Interviewer: The binder, an antibody Fv, covers a helix and the neighbouring strand and loops of a magnesium transporter sequence from Methylophaga.

The target is: MIFLIFTEEGLLEAAEEIEQHQASVWINPTLENNTVIENLSKAGCAISVLLDEIDANNEKAVMQALTHVESQTTDTEIYVELS

The starting design is: VH: EVQLVQSGAEVKKPGESLKISCKGSGYDFTKYMIGWVRQMPGKGLEWMGIILPAYGFTRYSPSFQGQVTISADKSITTAYLQWSSLKASDTAMYYCARVPYLLGDYSEHWGQGTLVTVSS VL: DIVMTQTPLSSPVTLGQPASISCRSSQSLDDNPNYSSLYWLQQRPGQPPRLLIYEASNRYSGVPDRFSGSGAGTDFTLKISRVEAEDVGVYYCMQSLFWPRTFGGGTKVEIK

The predicted pose of the binder on its target:
Amino acid sequence: MIFLIFTEEGLLEAAEEIEQHQASVWINPTLENNTVIENLSKAGCAISVLLDEIDANNEKAVMQALTHVESQTTDTEIYVELS
Amino acid sequence: EVQLVQSGAEVKKPGESLKISCKGSGYDFTKYMIGWVRQMPGKGLEWMGIILPAYGFTRYSPSFQGQVTISADKSITTAYLQWSSLKASDTAMYYCARVPYLLGDYSEHWGQGTLVTVSS
Amino acid sequence: DIVMTQTPLSSPVTLGQPASISCRSSQSLDDNPNYSSLYWLQQRPGQPPRLLIYEASNRYSGVPDRFSGSGAGTDFTLKISRVEAEDVGVYYCMQSLFWPRTFGGGTKVEIK
Repeated sequence: MIFLIFTEEGLLEAAEEIEQHQASVWINPTLENNTVIENLSKAGCAISVLLDEIDANNEKAVMQALTHVESQTTDTEIYVELS
Repeated sequence: EVQLVQSGAEVKKPGESLKISCKGSGYDFTKYMIGWVRQMPGKGLEWMGIILPAYGFTRYSPSFQGQVTISADKSITTAYLQWSSLKASDTAMYYCARVPYLLGDYSEHWGQGTLVTVSS
Repeated sequence: DIVMTQTPLSSPVTLGQPASISCRSSQSLDDNPNYSSLYWLQQRPGQPPRLLIYEASNRYSGVPDRFSGSGAGTDFTLKISRVEAEDVGVYYCMQSLFWPRTFGGGTKVEIK
């Protein structure tokens, strides 16, 4: 299971479920040093950082980020943060 | 041949619930989004929201958030638009459209439309 | 939401004469150096919309070459070089760069 998360609010809302599933998480660069991410990494979740900061209101950027994540995995379950 | 076939016209009263459908065929349903578009009588087009059936990812336009539910059933390649309590102002034509999201894909397909009439 | 403003609202045209439709967005629709996330759709009477032009200037498959799109940034134009009877309908611009996707108000093309 993969989580694609853009905001701190989205990260906080999903953190319990991410850990429970031992999920892989893709995050905006501004979240890389967030303490929730540190805790998830220590709990065994794989952390990946997007190359560019994604504005959740930019439909094209969000869909391109999803396409990139799809290309990096065979996992068929991807959760995308709603804005 | 890609096809989007919508459910038939509906005549309803205010306060009734309604669920209309859009069945996709001729393509991999999980590789595209489905969008819903409203056209009020004599008016222009409005995006209501989109769903990516592969992951259940759904986004609503702000004016439709909380007013409708968009859903999909991958096993029967069908997307849905649903009201819990119709209003007379919901009288409109509703289109589904297949929405590409891969780079370089500009393919376009629309359903035939579902006319919903809500009156006392 | 991005506001899309179309002019004119109605365009009555003599058969064989040109038509020109303007669309302006409240923000730039440029998504890379040479492309804008701007689309033109046609809705014939009693039919669903169909795509004419994608990325401001590219004709979609099966669209006659009398249709052309131009523009960038916030200003876009659809031209029909010689209007035919089958071109009667309502034309919409649409942006797809920012959520929610938004349409212009439409321009009705009719034969006078």

What meets what?

Designer: Numbering runs sequentially along each chain, without an antibody scheme. Heavy-chain loops cover a hydrophobic patch, including target Met63, Leu66, Ile78 and Leu82, and reach target Glu70. Light-chain loops meet the polar stretch from target Asn57 to Lys60. All structures and binding effects here are computed predictions, not laboratory measurements. Each trial is compared with the parent, the best design so far.

Interviewer: Should light-chain p.Arg101Ala go into the affinity-maturation round?

Designer: No; it is predicted to undermine binding. The arginine lies against target Glu59 and forms a salt bridge with it. With alanine, the antibody has no reliable placement, which suggests that this charge pair helps anchor it. The parent stays.

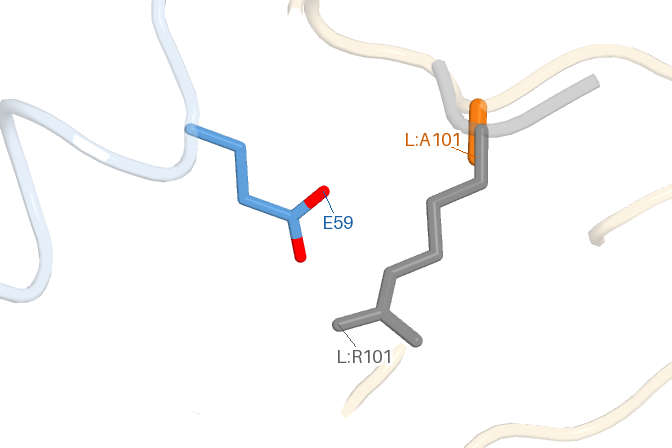
Light-chain p.Arg101Ala beside target Glu59, with the old side chain gray, the new one orange and the target blue. Throughout, dashed lines are the polar contacts of just the one model drawn; the text counts only contacts that most of the models share.

Interviewer: How does heavy-chain p.Glu108Met with light-chain p.Phe98Tyr look for binding?

Designer: Promising: predicted binding improves, and this becomes the parent. Heavy-chain position 108 makes no lasting target contact either way, and light-chain Tyr98 rests on target Asn58 as phenylalanine does. The contacts do not explain the gain.

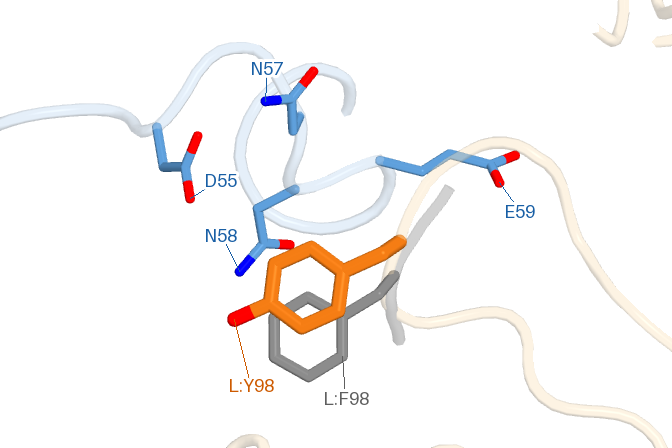
Light-chain p.Phe98Tyr with target Asp55, Asn57, Asn58 and Glu59.

Interviewer: Choose one label for heavy-chain p.Met33Trp and p.Leu103Arg with light-chain p.Tyr98Gln: beneficial, detrimental, or neutral.

Designer: Strongly detrimental, by prediction. In the parent these positions touch target Met63, Gln64 and Asn58, respectively. The variant has no dependable binding geometry. Added bulk, added charge or the lost ring could each be responsible.

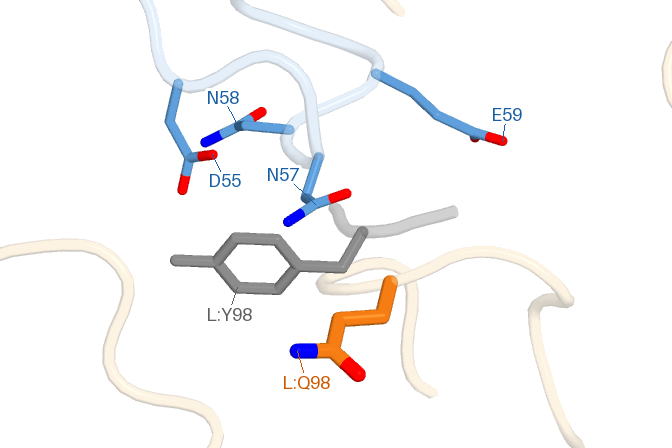
Light-chain p.Tyr98Gln with target Asp55, Asn57, Asn58 and Glu59.

Interviewer: Should heavy-chain p.Tyr55Asp and p.Tyr101Phe go forward with light-chain p.Trp99Tyr?

Designer: No; they are expected to undermine binding severely. Both heavy-chain tyrosines hydrogen-bond to target Glu70, while light-chain Trp99 bonds backbone to backbone with target Asn57. The new complex is uncertain, but removing hydroxyls and placing an acid near that glutamate is plausibly unfavorable.

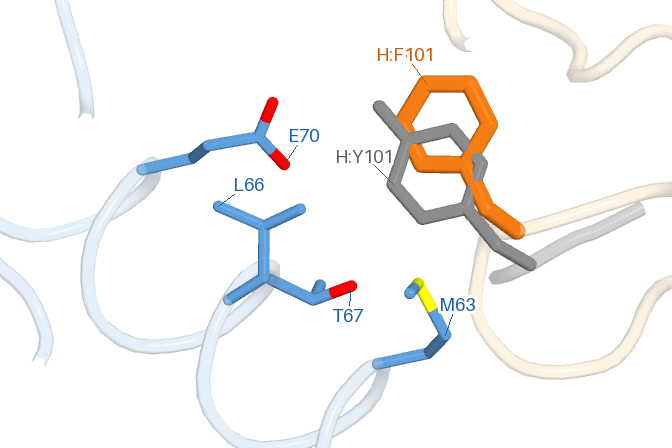
Heavy-chain p.Tyr101Phe overlaid on the parent's pose, with target Met63, Leu66, Thr67 and Glu70.

Interviewer: How does heavy-chain p.Tyr101Gln look alone?

Designer: Very poor; predicted binding deteriorates sharply. Tyrosine lies against target Met63 while bonding to target Glu70, and without it no convincing complex emerges. Glutamine can donate hydrogen bonds too, so the ring's reach and packing probably matter.

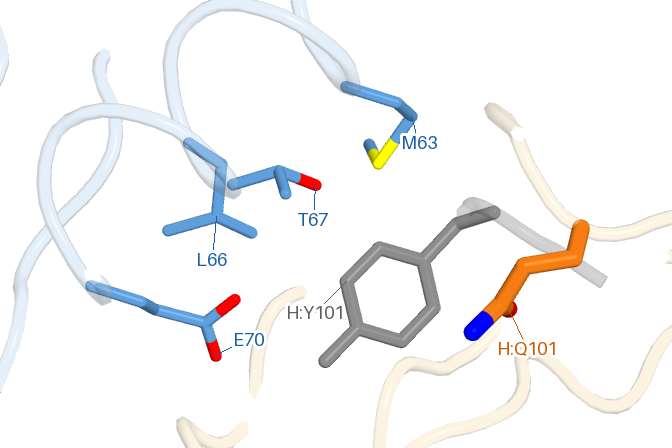
Heavy-chain p.Tyr101Gln overlaid on the parent's pose, with target Met63, Leu66, Thr67 and Glu70.

Interviewer: Which label fits heavy-chain p.Tyr55Trp and p.Tyr101Pro with light-chain p.Arg101Tyr?

Designer: Detrimental, with a large predicted loss. These mutations replace the hydrogen-bond partners of target Glu70 and the salt-bridge partner of target Glu59. The antibody cannot be placed reliably, and the blame cannot be divided.

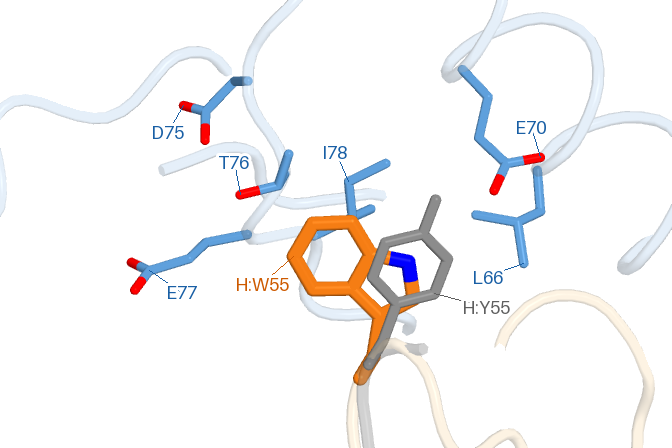
Heavy-chain p.Tyr55Trp overlaid on the parent's pose, near target Leu66, Glu70, Thr76 and Ile78.

Interviewer: Should heavy-chain p.Leu102Lys go into the maturation round?

Designer: Yes; it is predicted to boost binding and joins the parent. Leucine sits against target Thr67, whereas lysine only grazes it, so packing does not explain the gain. A positive charge may suit this acidic target.

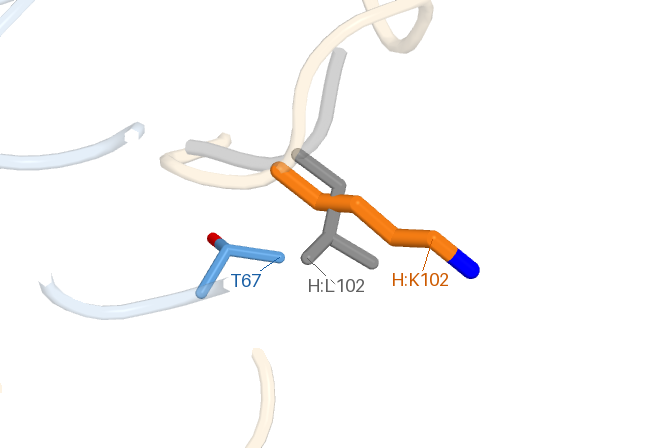
Heavy-chain p.Leu102Lys beside target Thr67.

Interviewer: How do heavy-chain p.Met33Glu and p.Phe57Trp look with light-chain p.Arg101Lys?

Designer: Poor; modelled binding falls steeply. Heavy-chain position 33 trades contact with target Met63 for a negative charge near target Glu59, which light-chain Lys101 scarcely reaches, losing the salt bridge. Heavy-chain Trp57 keeps target Val80 and Leu82 and adds Leu66, Ile78 and Tyr79, but hydrogen bonds to the backbone of target Ala56 and Asn57 disappear elsewhere. Wider hydrophobic coverage apparently cannot offset these polar disruptions.

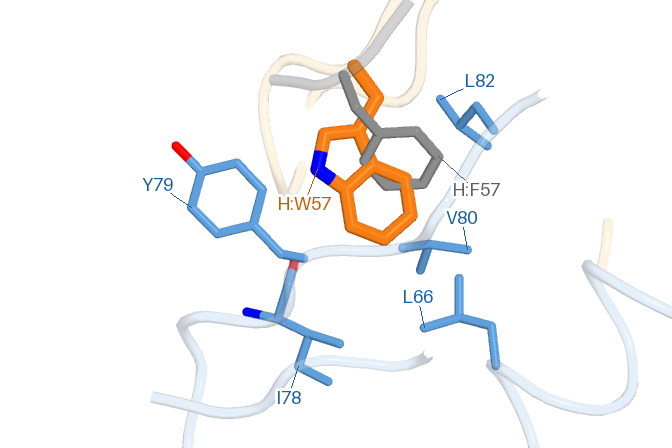
Heavy-chain p.Phe57Trp with target Leu66, Ile78, Tyr79, Val80 and Leu82.

Interviewer: Choose a label for heavy-chain p.Tyr55Leu.

Designer: Strongly detrimental in the prediction. Leucine still touches target Leu66 and Ile78 and adds Thr76, but loses both packing and hydrogen bonding with target Glu70. Hydrophobic contact alone seems insufficient here.

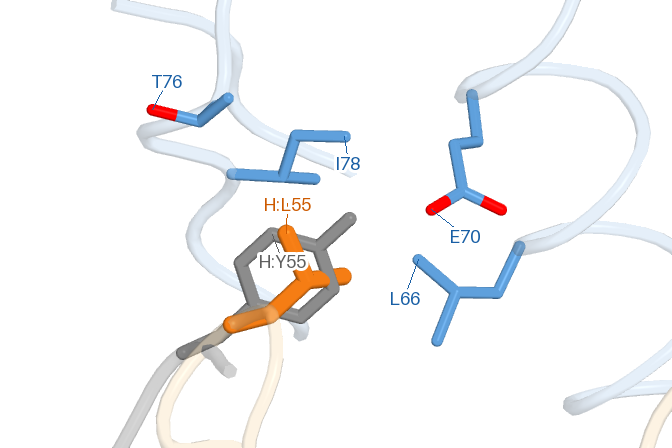
Heavy-chain p.Tyr55Leu with target Leu66, Glu70, Thr76 and Ile78.

Interviewer: Should heavy-chain p.Phe57Val go forward with light-chain p.Leu29Val and p.Asn32Ser?

Designer: Yes; computed binding improves, making this the parent. Heavy-chain Val57 keeps target Leu82 but gives up Val80, and neither light-chain position steadily touches the target. Heavy-chain Arg59 gains hydrogen bonds to target Asn57 and the Leu82 backbone, while light-chain Leu97 loses contact with target Lys60. A smaller neighbour may let the arginine settle, although no mutation is isolated.

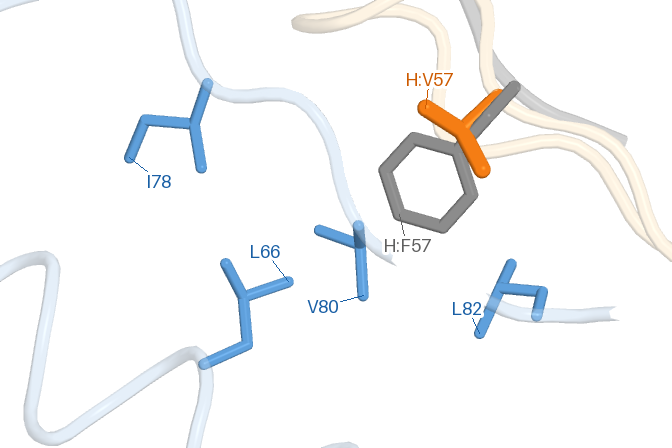
Heavy-chain p.Phe57Val with target Leu66, Ile78, Val80 and Leu82.

Interviewer: How do heavy-chain p.Asp28Thr and p.Pro100Gly look with light-chain p.Tyr35Gln?

Designer: Unremarkable, with predicted binding about unchanged, so the parent stays. None of the original residues holds a steady target contact, and among the replacements only light-chain Gln35 brushes target Lys60.

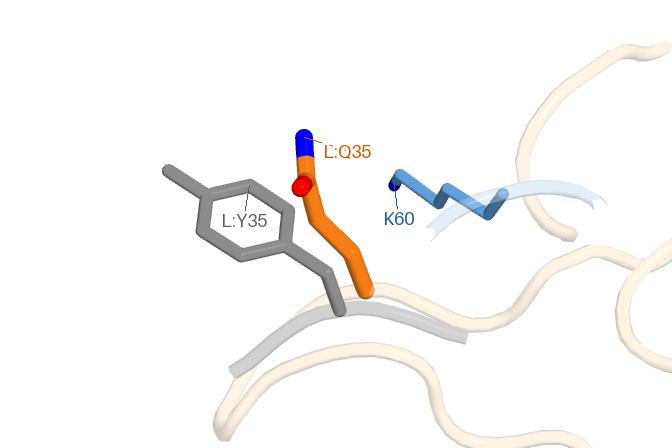
Light-chain p.Tyr35Gln beside target Lys60.

Interviewer: Which label suits heavy-chain p.Tyr55His with p.Arg59Leu?

Designer: Detrimental, by a wide predicted margin. Histidine keeps the hydrogen bond to target Glu70 but loses target Leu66. Leucine still touches target Leu82, yet cannot reproduce arginine's bonds to target Asn57 and the Ala56 and Leu82 backbones. Losing that network is a plausible cause, though histidine may contribute.

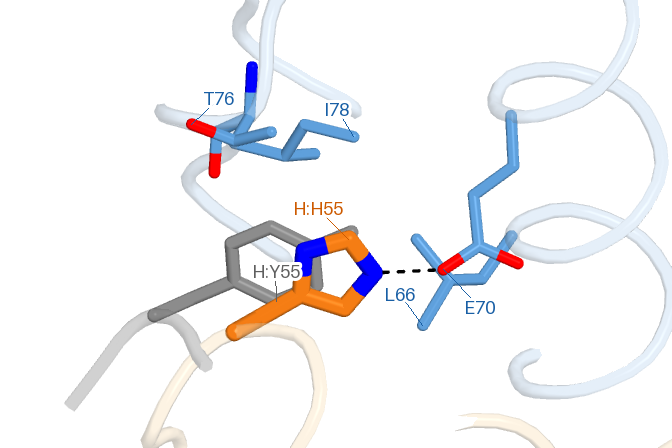
Heavy-chain p.Tyr55His with target Leu66, Glu70, Thr76 and Ile78.

Interviewer: Should heavy-chain p.Tyr55Leu, p.Thr58His and p.Arg59Thr go into the round?

Designer: No; they are predicted to undermine binding badly, leaving no trustworthy arrangement. Heavy-chain Thr58 only skims target Leu82, but the other mutations remove the tyrosine bonded to target Glu70 and the arginine's network. The leucine is already costly alone in an earlier parent.

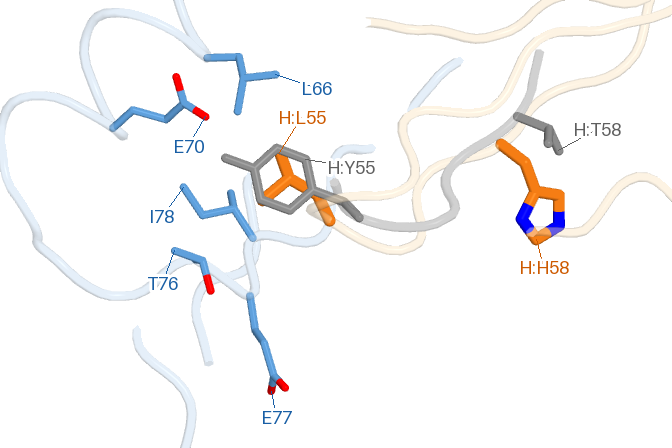
Heavy-chain p.Tyr55Leu and p.Thr58His with target Leu66, Glu70, Thr76, Glu77 and Ile78.

Interviewer: How does heavy-chain p.Lys102Gln look with light-chain p.Trp99Leu?

Designer: Poor; expected binding deteriorates greatly. In this parent, heavy-chain Lys102 forms a salt bridge with target Glu70, which glutamine loses. Light-chain Leu99 keeps the backbone bond to target Asn57 and touches target Glu59. Elsewhere, light-chain Glu55 loses its salt bridge to target Lys60, and heavy-chain Arg59 its bond to the target Leu82 backbone. Either mutation could be responsible.

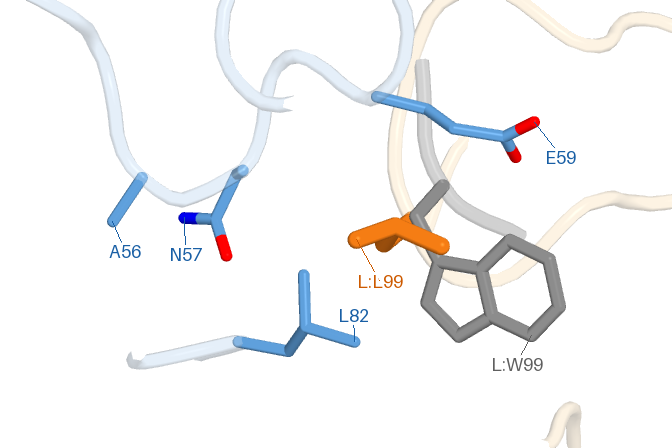
Light-chain p.Trp99Leu with target Ala56, Asn57, Glu59 and Leu82.

Interviewer: Choose a label for heavy-chain p.Tyr55Ser and p.Tyr101Ser with light-chain p.Tyr98Thr.

Designer: Severely detrimental, as modelled, with the complex left uncertain. Serines retain hydroxyls but are probably too short to cover target Leu66 and reach Glu70 as the tyrosines do. The light-chain ring against target Asn58 also goes.

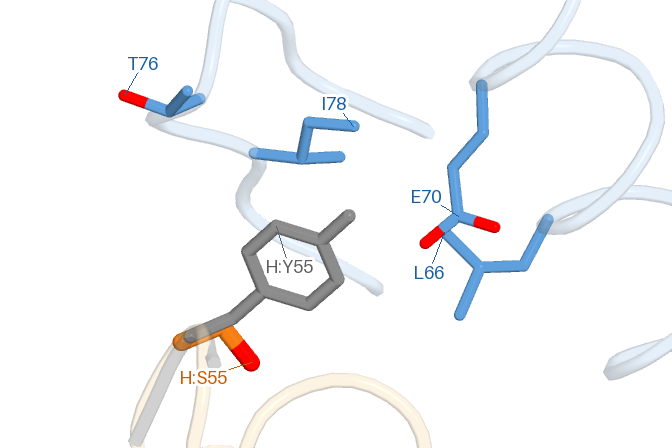
Heavy-chain p.Tyr55Ser overlaid on the parent's pose, with target Leu66, Glu70, Thr76 and Ile78.

Interviewer: Should heavy-chain p.Arg59Gln go forward with light-chain p.Asp31Val and p.Tyr98Thr?

Designer: No; predicted binding is much weaker. The mutations remove the arginine bonded to the target's loops, an aspartate paired with target Lys60, and the ring on target Asn58. No reliable placement shows what the replacements do, and their effects cannot be separated.

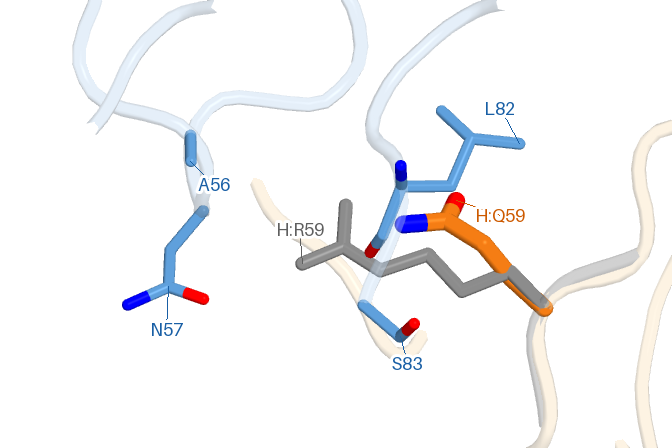
Heavy-chain p.Arg59Gln overlaid on the parent's pose, with target Ala56, Asn57, Leu82 and Ser83.

Interviewer: How do heavy-chain p.Met33Ile and p.Val99Thr look with light-chain p.Tyr35Gln?

Designer: Promising: modelled binding improves, and this becomes the parent. Isoleucine keeps methionine's contact with target Met63, heavy-chain position 99 still has no steady target contact, and the glutamine lightly touches target Lys60. The more rigid isoleucine might help, but the contacts do not settle the cause.

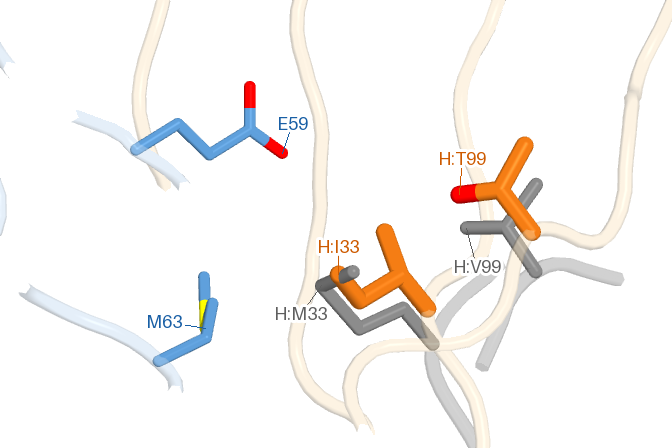
Heavy-chain p.Met33Ile and p.Val99Thr with target Glu59 and Met63.

Interviewer: Which label fits heavy-chain p.Tyr55Met?

Designer: Detrimental, with a large predicted drop. Methionine retains contact with target Ile78 but loses target Leu66 and the hydrogen bond to Glu70. As with leucine, a hydrophobic side chain seems to do only part of tyrosine's job.

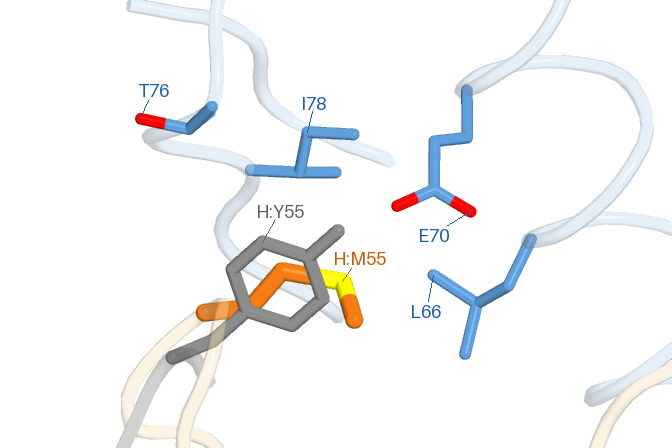
Heavy-chain p.Tyr55Met with target Leu66, Glu70, Thr76 and Ile78.

Interviewer: Which design is best overall?

Designer: The current parent, predicted to bind far better than the start, with a confidently modelled interface. It carries heavy-chain p.Met33Ile, p.Phe57Val, p.Val99Thr, p.Leu102Lys and p.Glu108Met, plus light-chain p.Leu29Val, p.Asn32Ser, p.Tyr35Gln and p.Phe98Tyr.

Its sequence is: VH: EVQLVQSGAEVKKPGESLKISCKGSGYDFTKYIIGWVRQMPGKGLEWMGIILPAYGVTRYSPSFQGQVTISADKSITTAYLQWSSLKASDTAMYYCARTPYKLGDYSMHWGQGTLVTVSS VL: DIVMTQTPLSSPVTLGQPASISCRSSQSVDDSPNQSSLYWLQQRPGQPPRLLIYEASNRYSGVPDRFSGSGAGTDFTLKISRVEAEDVGVYYCMQSLYWPRTFGGGTKVEIK

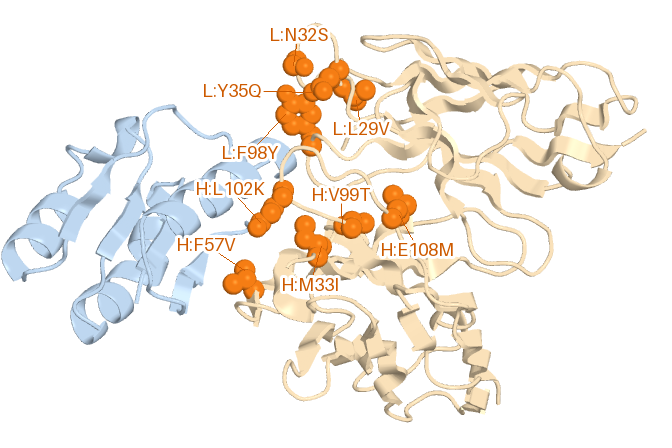
The whole final complex, with the target pale blue, the binder pale orange and side chains that differ from the start as orange spheres.

Interviewer: What does this target want from a binder?

Designer: The predictions favor tyrosines at heavy-chain 55 and 101, whose rings cover the hydrophobic patch while their hydroxyls reach target Glu70, and light-chain Arg101 paired with target Glu59. Single mutations support each of these. They also favor lysine over leucine at heavy-chain 102, although its salt bridge is absent from the final interface.

With less direct evidence, they favor aliphatic residues at heavy-chain 33 and 57 against target Met63 and Leu82, and heavy-chain Arg59 bonding to the target's loops. The light chain contributes the acids Asp31 and Glu55 around target Lys60, and aromatics at 98 and 99 along target Asn57 to Glu59.

They disfavor shortening the key tyrosines, replacing them with purely hydrophobic residues, removing either arginine and, more tentatively, putting an acid beside target Glu59 or Glu70.